# Nanobody design against the lactose-specific EIIA component of the PTS

The target was the lactose-specific EIIA component of the phosphotransferase system (PTS) from Bacillota.

Target sequence: MTKDEITMLGFEIVAYAGEARSKLIEALEAAKKGDYDKAETLCQSANQSILEAHKAQTSLLQEEATGSDIAFSVTLMHGQDHLMTTLLLQDMMKHLIELYKRG

Starting nanobody (VHH) sequence: QVQLQESGGGLVQPGGSLTLSCAASGYIHLILIQGWFRQAPGKENEGVAAIDAGDGDTTYADSVKGRFTISRDNAKDTVYLRMNSLKPEDTAIYYCASEVLDEETGITKFYWGQGTQVTVSS

Predicted complex (target, then binder):
């Protein structure tokens, strides 16, 4: 894959991981206000956005598996960072929402 | 809260041209990356073009290179997609997208526009 192709995949990962992160943060705001049904719906919607980020990432993995050279891209690194930190936030959501329920 | 609104879509003949625009409104802190996605009927959403708001560096999908140009108005938070030599396979809903840093919270958020239809047919 060329640098442009890798960078566009990076932009796609940024978009879907960013969308998921935005939904997770909104879920926390809903939980803070006591609207736990909205928080759960937003968490479920974020899972769909993460699935889309994985689809974009899969295209990169498939290309690498063919033995193709993969150019370096800062945008791809940015996208991977967003995806990984969003997955961490996703893992923490149940705990964070439970904390709001106790408060 | 940032809202993105696309305009400029429509029906055009093969070989024709359109320019899409995306106006950002609301409280805008620091835009990091802006770009365009498209979704053709029965297909997945795909990235078309992106621009780094800091240095202006541009990136294009291979399917549109040489035909599409992304640009920003430096005085406004408006991004454009100039589409030349349009083909029937360019028919899709085109979405503006922006990654924004909220300087008050330090949180990066991603915003999508509502989409604008581009149809290329005889």
């Amino acid at each position: 894959m060329t640098k442009d192709e890798i960078t566009m995949l990076g932009f796609e990962i940024v978009a879907y991981a960013g969308e998921a992160r935005s939904k997770l943060i909104e879920a926390l705001e809903a939980a803070k206000k006591g609207d736990y049904d909205k928080a759960e719906t937003l968490c479920q919607s974020a899972n769909q956005s993460i699935l889309e980020a994985h689809k974009a990432q899969t295209s990169l993995l498939q290309e690498e598996a063919t033995g193709s050279d993969i150019a370096f891209s800062v945008t791809l690194m940015h996208g991977q960072d967003h995806l990984m930190t969003t997955l961490l936030l996703q893992d923490m959501m149940k705990h964070l929402i439970e904390l709001y329920k106790r408060g | 809260q940032v809202q993105l609104q696309e305009s400029g879509g429509g029906l055009v003949q093969p070989g024709g041209s359109l320019t899409l625009s995306c106006a950002a409104s609301g409280y805008i802190h620091l835009i990091l990356i802006q770009g365009w996605f498209r979704q053709a009927p029965g297909k997945e959403n795909e990235g078309v073009a992106a621009i780094d708001a800091g240095d202006g560096d541009t990136t294009y999908a291979d399917s549109v290179k040489g035909r599409f140009t992304i640009s920003r108005d430096n005085a406004k938070d408006t991004v454009y997609l100039r589409m030349n030599s349009l083909k029937p396979e360019d028919t899709a809903i085109y979405y503006c997208a922006s990654e924004v840093l909220d300087e008050e919270t330090g949180i990066t958020k991603f915003y999508w526009g509502q989409g604008t239809q581009v149809t290329v047919s005889s």

The site lay on the target's helices. Its hydrophobic center, Phe11, Val14 and Ala15, had acidic Asp4 and Glu5 to one side and Gly18, Ser22, His78 and His82 to the other. The starting nanobody met it with all three CDR loops and with framework residues, including Phe37 and Trp112. Numbering runs sequentially along each chain and follows no antibody scheme.

None of these binders was made or tested; all structures and binding effects were computed. Each variant was built on, and compared with, the best design so far, called the template.

## T59Q

Set against the starting template, the T59Q variant was predicted to bind worse. Thr59, in CDR2, had rested against the target's Asp4, Thr7 and Met8, whereas no reliable pose emerged for glutamine. A short side chain may fit this spot better, though there were no new contacts to confirm it. Threonine stayed.

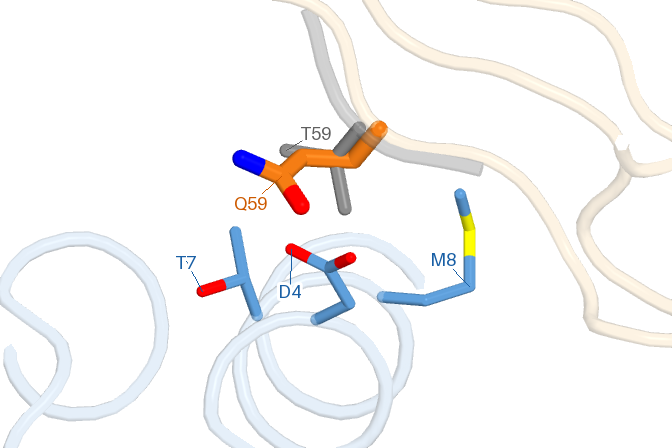
T59Q is shown with the old side chain in gray, the new one in orange and target residues Asp4, Thr7 and Met8 in blue. Throughout, dashed lines are the polar contacts of just the one model drawn; the text counts only contacts that most of the models share.

## K109N

The predicted change in binding for K109N was negligible. Lys109, in CDR3, had only grazed the target's Ser22, and asparagine found no lasting contact. Neither polar side chain seemed to contribute much, and the template was unchanged.

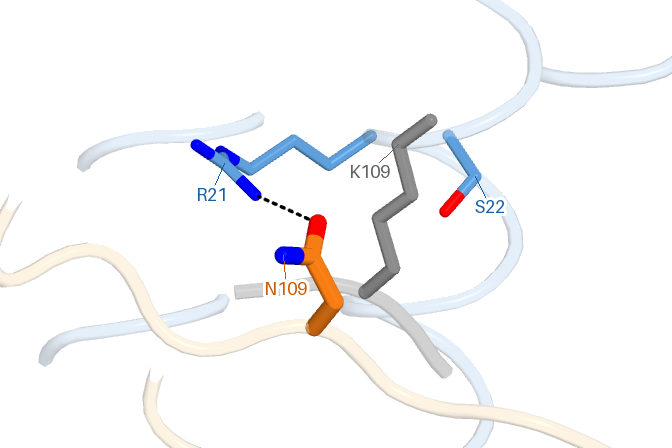
K109N is shown beside target residues Arg21 and Ser22.

## F110A

F110A made the nanobody bind better in the prediction. Phe110, in CDR3, had covered the target's Phe11, Val14, Ala15 and Gly18. Alanine reached only the last two, but it kept a backbone hydrogen bond to the target's Ser22 and added one directly to the backbone of Gly18. Glycine leaves a helix surface open, and the smaller residue probably let the loop settle closer there.

Nearby, binder Glu99 gained contact with target Val14, and binder Thr108 formed hydrogen bonds to target Arg21 and His82. A backbone hydrogen bond from framework Gly47 to target Glu12 was lost. This variant became the template.

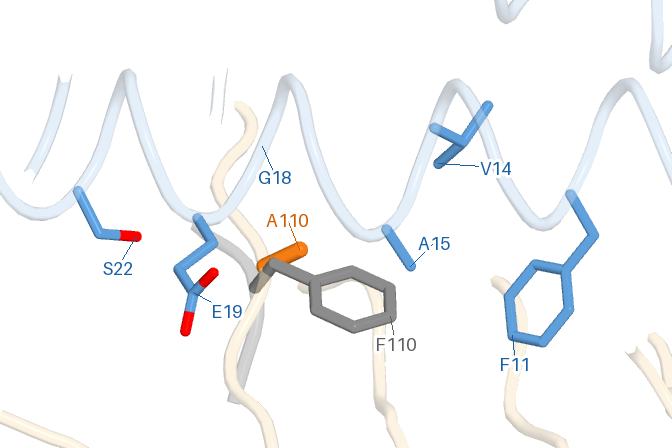
F110A is shown with target residues Phe11, Val14, Ala15, Gly18, Glu19 and Ser22.

## A50S

With A50S in place, predicted binding stayed about level. Ala50, in CDR2, had touched the target's Met8 and Phe11, and serine kept only Phe11. A small polar group appeared tolerable beside the ring, but it was not adopted.

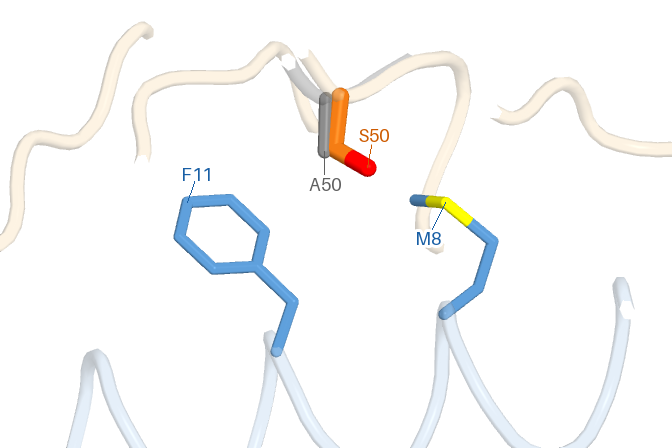
A50S is shown beside target residues Met8 and Phe11.

## I33L, Q34S, T108E and K109V

According to the model, I33L, Q34S, T108E and K109V together probably improved recognition of the target. In CDR1, Leu33 kept the contact with target Phe11 and added Val14, while Ser34, like the glutamine before it, only brushed Phe11. In CDR3, Val109 lay against target Arg21 and Ser22, where lysine had reached just Ser22. Glu108 stayed against target His82 but, in this structure, lacked threonine's hydrogen bonds to Arg21 and His82.

Added nonpolar contact may explain the gain, though no single mutation could be credited. All four were carried forward.

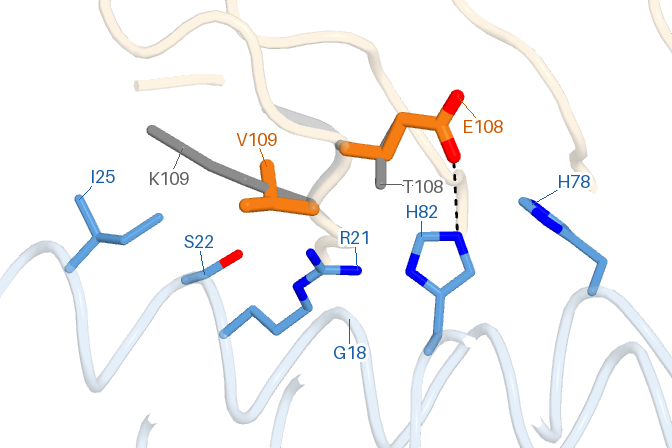
T108E and K109V are shown with target residues including Arg21, Ser22 and His82.

## V100I

The V100I variant was judged about equal to the template in predicted binding. Neither residue at this CDR3 position held a contact with the target, so the extra carbon apparently had nothing to cover. Valine was retained.

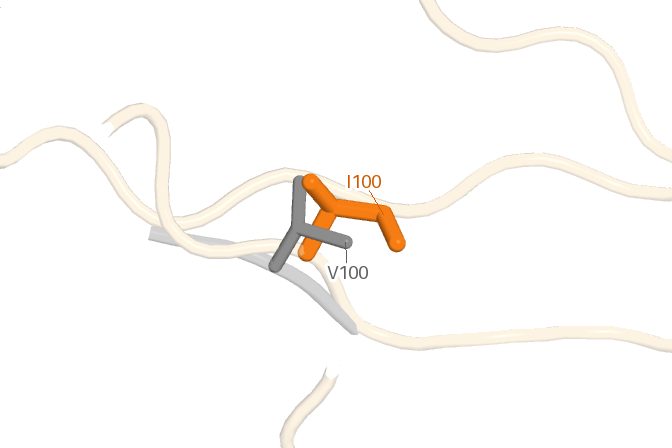
V100I is shown with no target residue near enough to draw.

## A53V

For A53V, the computed effect on binding was essentially nil. This CDR2 position stayed clear of the target with either side chain. Framework Glu44 came near the like-charged target Glu52, with no evident cost. The mutation was not kept.

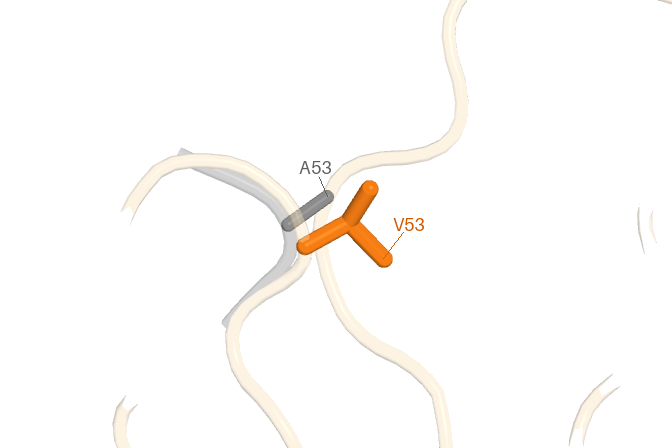
A53V is shown with no target residue in drawing range.

## S34E, A53V, V109K and A110L

Combining S34E, A53V, V109K and A110L made predicted binding far worse. Leu110 still touched target Ala15 and Gly18 but lost the bond to the Gly18 backbone. Lys109 traded target Arg21 and Ser22 for Ile25, Glu34 only skimmed Phe11, and Val53 made no lasting contact.

Binder Ile107 left target Ile25, and binder Trp112 lost its hydrogen bond to the Ala15 backbone and its contact with Tyr16. New contacts, including hydrogen bonds from binder Gly47 and Trp112 to target Glu12 and Glu19 respectively, did not compensate. Leucine may have shifted CDR3 along the helix, although its effect was not isolated. The template stood.

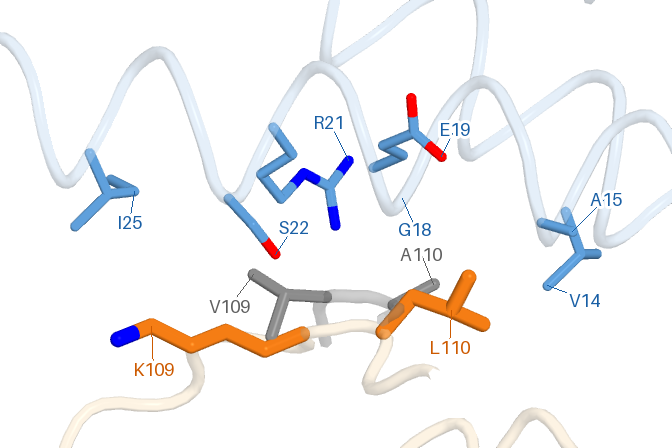
A110L and V109K are shown with target residues including Ala15, Gly18, Arg21, Ser22 and Ile25.

## I28G, H29F, L30R and D52N

When I28G, H29F, L30R and D52N were made together, predicted binding went up. The first three lay in CDR1 and the last in CDR2, and none engaged the target steadily before or after, so the contacts did not explain the result. Loop shape may have mattered, as may a more positive charge facing an acidic target. All four entered the template.

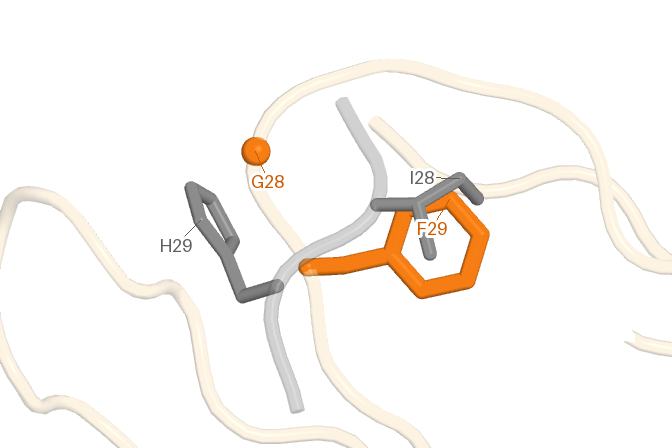
I28G and H29F are shown with no target residue close enough to include.

## S34E, E108P, V109K and A110L

The model indicated that S34E, E108P, V109K and A110L probably impaired recognition severely. In the current template, Glu108 made hydrogen bonds to target His82 and, through its backbone, to Arg21. Proline lost both while still touching His82. Lys109 had no stable partner, Leu110 again lacked the backbone bond with target Gly18, and Glu34 remained marginal to Phe11.

Binder Ile107 and Trp112 lost the same contacts as in the earlier variant containing S34E, V109K and A110L, and the bond from Gly47 to target Glu12 again returned. This repetition suggested that the shared mutations disturbed the seating of CDR3. None was kept.

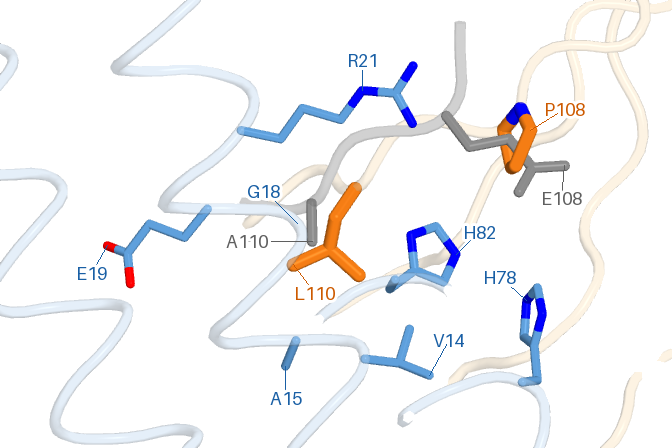
A110L and E108P are shown with target residues including Ala15, Gly18, Arg21 and His82.

## L33P, S34G, A50V and Y111L

Compared with the template, the variant carrying L33P, S34G, A50V and Y111L was predicted to bind far worse. Pro33 scarcely reached target Phe11, against which leucine had rested, while Gly34 still grazed the ring and Val50 stayed against it. In CDR3, Leu111 lost tyrosine's contact with target Ser22. Binder Thr59 also parted from target Met8, and binder Glu108 from His82.

Adjacent proline and glycine could have altered the CDR1 backbone, but that could not be separated from the loss of Tyr111. The variant was dropped.

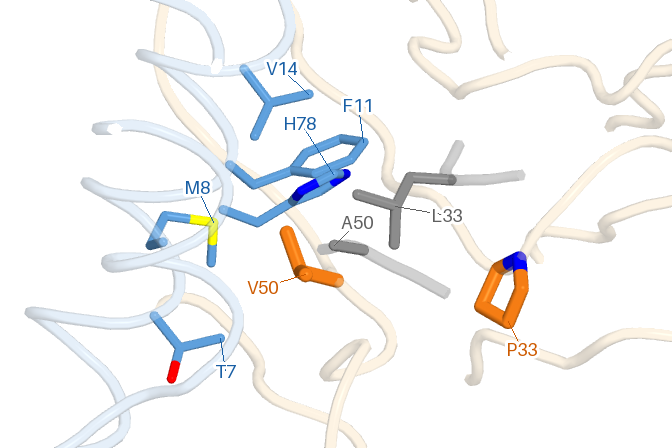
A50V and L33P are shown with target residues Thr7, Met8, Phe11, Val14 and His78.

## E103L

No appreciable change in binding was computed for E103L. Neither glutamate nor leucine at this CDR3 position engaged the target, which may be why such different chemistry mattered so little. Glu103 remained.

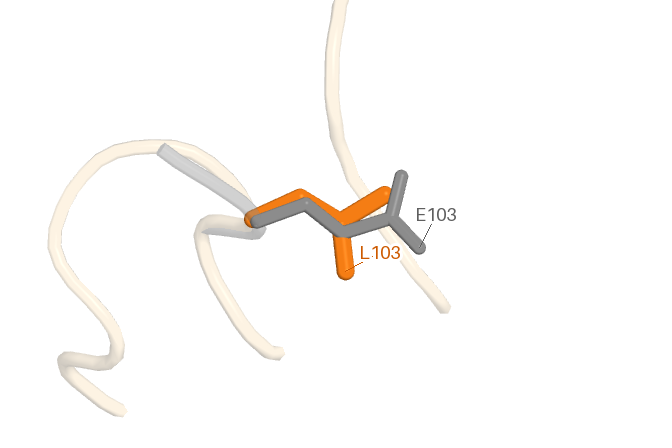
E103L is shown with no target residue near enough to appear.

## T59D, E108F, A110V and Y111I

T59D, E108F, A110V and Y111I together made the nanobody a far weaker binder in the prediction. Asp59 kept contact with target Thr7 and Met8 but placed a negative charge near Asp4. Phe108 lay against target His78, giving up the hydrogen bonds to Arg21 and His82. Val110 touched target Val14 and Gly18 without the backbone bond, and Ile111 lost Ser22.

Binder Ile107 and Val109 also lost their partners. Charge repulsion and a displaced CDR3 were both plausible causes, and the template was left as it was.

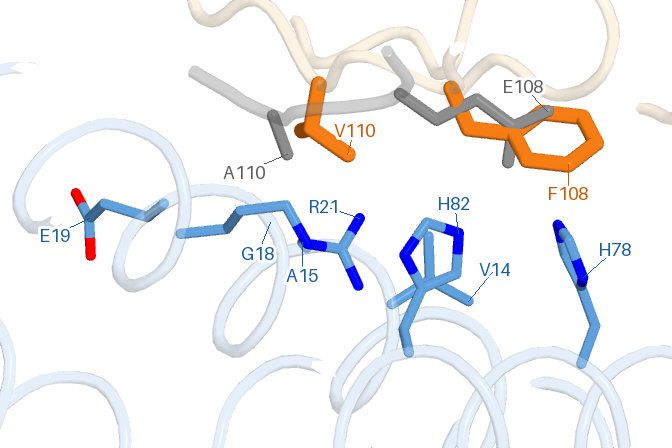
A110V and E108F are shown with target residues including Val14, Gly18, Arg21, His78 and His82.

## S34E, E99D, E108T and Y111R

On introducing S34E, E99D, E108T and Y111R, predicted binding went down. The shorter Asp99 preserved hydrogen bonds to target His78 and His82 but no longer lay against His78. Thr108 lost the hydrogen bond to His82, Arg111 hydrogen-bonded to target Ser22 where tyrosine had leaned on it, and Glu34 remained peripheral.

Binder Ile107 again left target Ile25, while binder Leu33, Phe37 and Gly47 gained contacts. The losses in CDR3 may have outweighed those gains. These mutations were not carried forward.

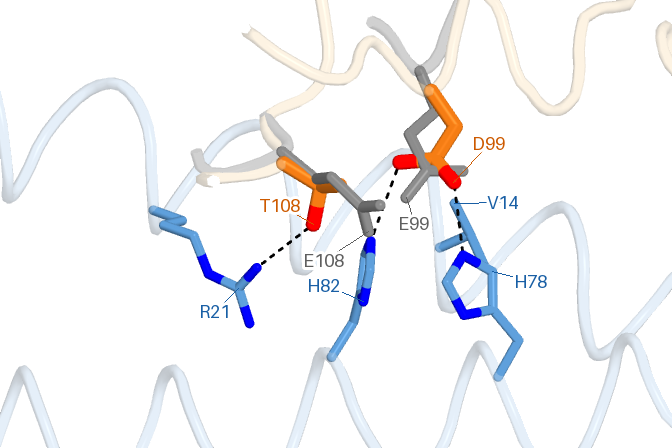
E99D and E108T are shown with target residues Val14, Arg21, His78 and His82.

## L33Y, S34T, A50V and V109T

By the model's estimate, L33Y, S34T, A50V and V109T probably left recognition intact. Tyr33 stayed against target Phe11, Thr34 brushed it, and Val50 reached both Phe11 and Met8. Thr109, similar in shape to valine, kept target Arg21 and Ser22, while framework Phe37 lost target Ala15.

The template did not change. Tolerance of A50V here suggested that it was not the main cause of the large loss when it accompanied L33P, S34G and Y111L.

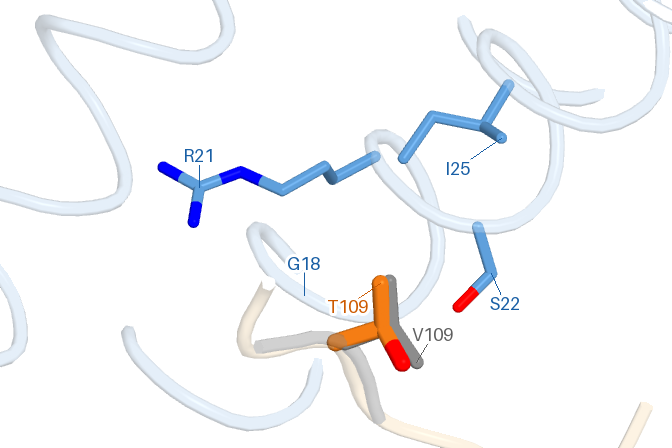
V109T is shown with target residues Gly18, Arg21, Ser22 and Ile25.

## L33I

The L33I variant was rated about the same as the template for predicted binding. Restoring the original isoleucine preserved the contact with target Phe11, so either isomer seemed adequate there. Leucine stayed.

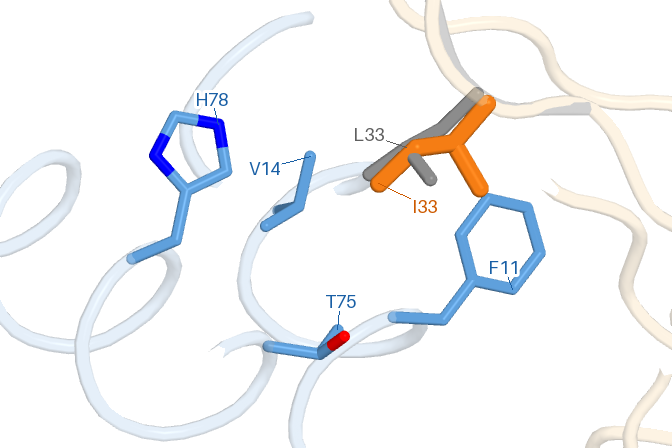
L33I is shown with target residues Phe11, Val14, Thr75 and His78.

## A110P

The predicted effect of A110P was a large decrease in binding. Alanine had fitted against target Ala15 and Gly18, bonding to the latter's backbone, but proline could not be placed with confidence. Proline has no amide hydrogen and restricts the main chain, either of which could prevent that pairing. Ala110 was retained.

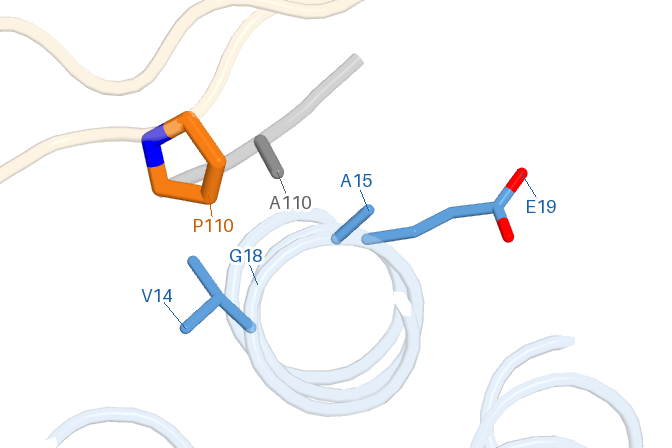
A110P is shown with target residues Val14, Ala15, Gly18 and Glu19.

## G35Y

G35Y made modelled binding far worse. Gly35, in CDR1, had hardly touched target Phe11, whereas tyrosine pressed against Phe11 and Ala15. Framework Phe37 lost its own contact with Phe11, binder Thr59 exchanged target Asp4 for Phe11, and binder Glu99 no longer rested on target His78. The added ring probably crowded an already filled part of the interface, and glycine stayed.

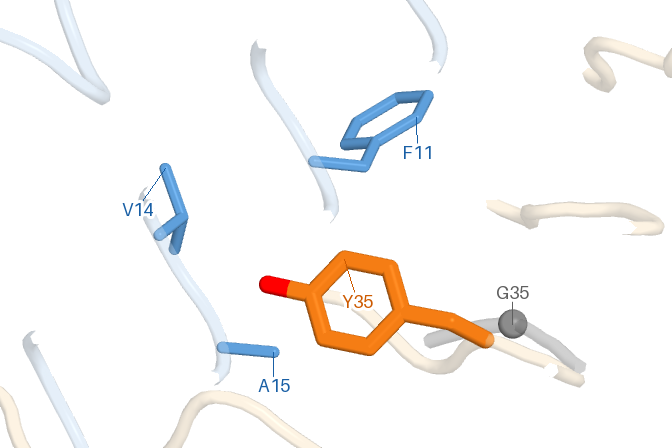
G35Y is shown with target residues Phe11, Val14 and Ala15.

## The final design

The best design carried I28G, H29F, L30R, I33L, Q34S, D52N, T108E, K109V and F110A. It was predicted to bind far better than the starting nanobody, and its interface was modelled with confidence.

Final sequence: QVQLQESGGGLVQPGGSLTLSCAASGYGFRILLSGWFRQAPGKENEGVAAINAGDGDTTYADSVKGRFTISRDNAKDTVYLRMNSLKPEDTAIYYCASEVLDEETGIEVAYWGQGTQVTVSS

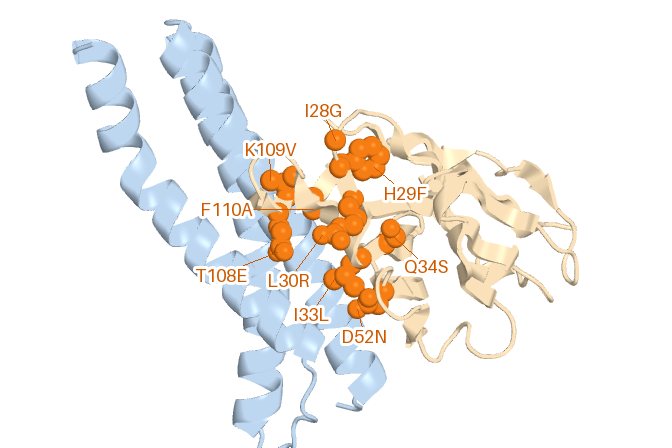
The final complex is shown with the target in pale blue, the binder in pale orange and side chains that differ from the start as orange spheres.

## What this target wants from a binder

The predictions favored a CDR3 lying close along the target helix, with alanine at binder position 110. Of the residues tried there, only alanine showed the backbone pairing with target Gly18. Around it, the preferred design had hydrophobic Ile107 on target Ile25, a compact branched residue at 109 on Arg21 and Ser22, and Tyr111 on Ser22. Binder Glu99 bonded to target His78 and His82, and Glu108 to His82. These neighboring preferences were less certain, resting mostly on combined mutations.

At target Phe11, the predictions favored a sizeable hydrophobic residue at binder position 33, a small one at 50 and glycine at 35, leaving room for Phe37. Thr59 suited the target's Asp4, Thr7 and Met8. The framework also carried part of the interface, though these residues were never varied: Trp112 covered target Ala15, Tyr16 and Glu19, Asn45 bonded to Tyr16, and Glu44 and Lys65 formed salt bridges with target Lys55 and Asp4 respectively.

The clearest things to avoid in the binder were proline or phenylalanine at 110, tyrosine at 35 and glutamine at 59. Combinations containing leucine or valine at 110, Pro33, Glu34, Asp59 or a replacement for Tyr111 were also disfavored. Extra contact from a bulky side chain did not improve predicted binding when it cost the neighboring residues their fit.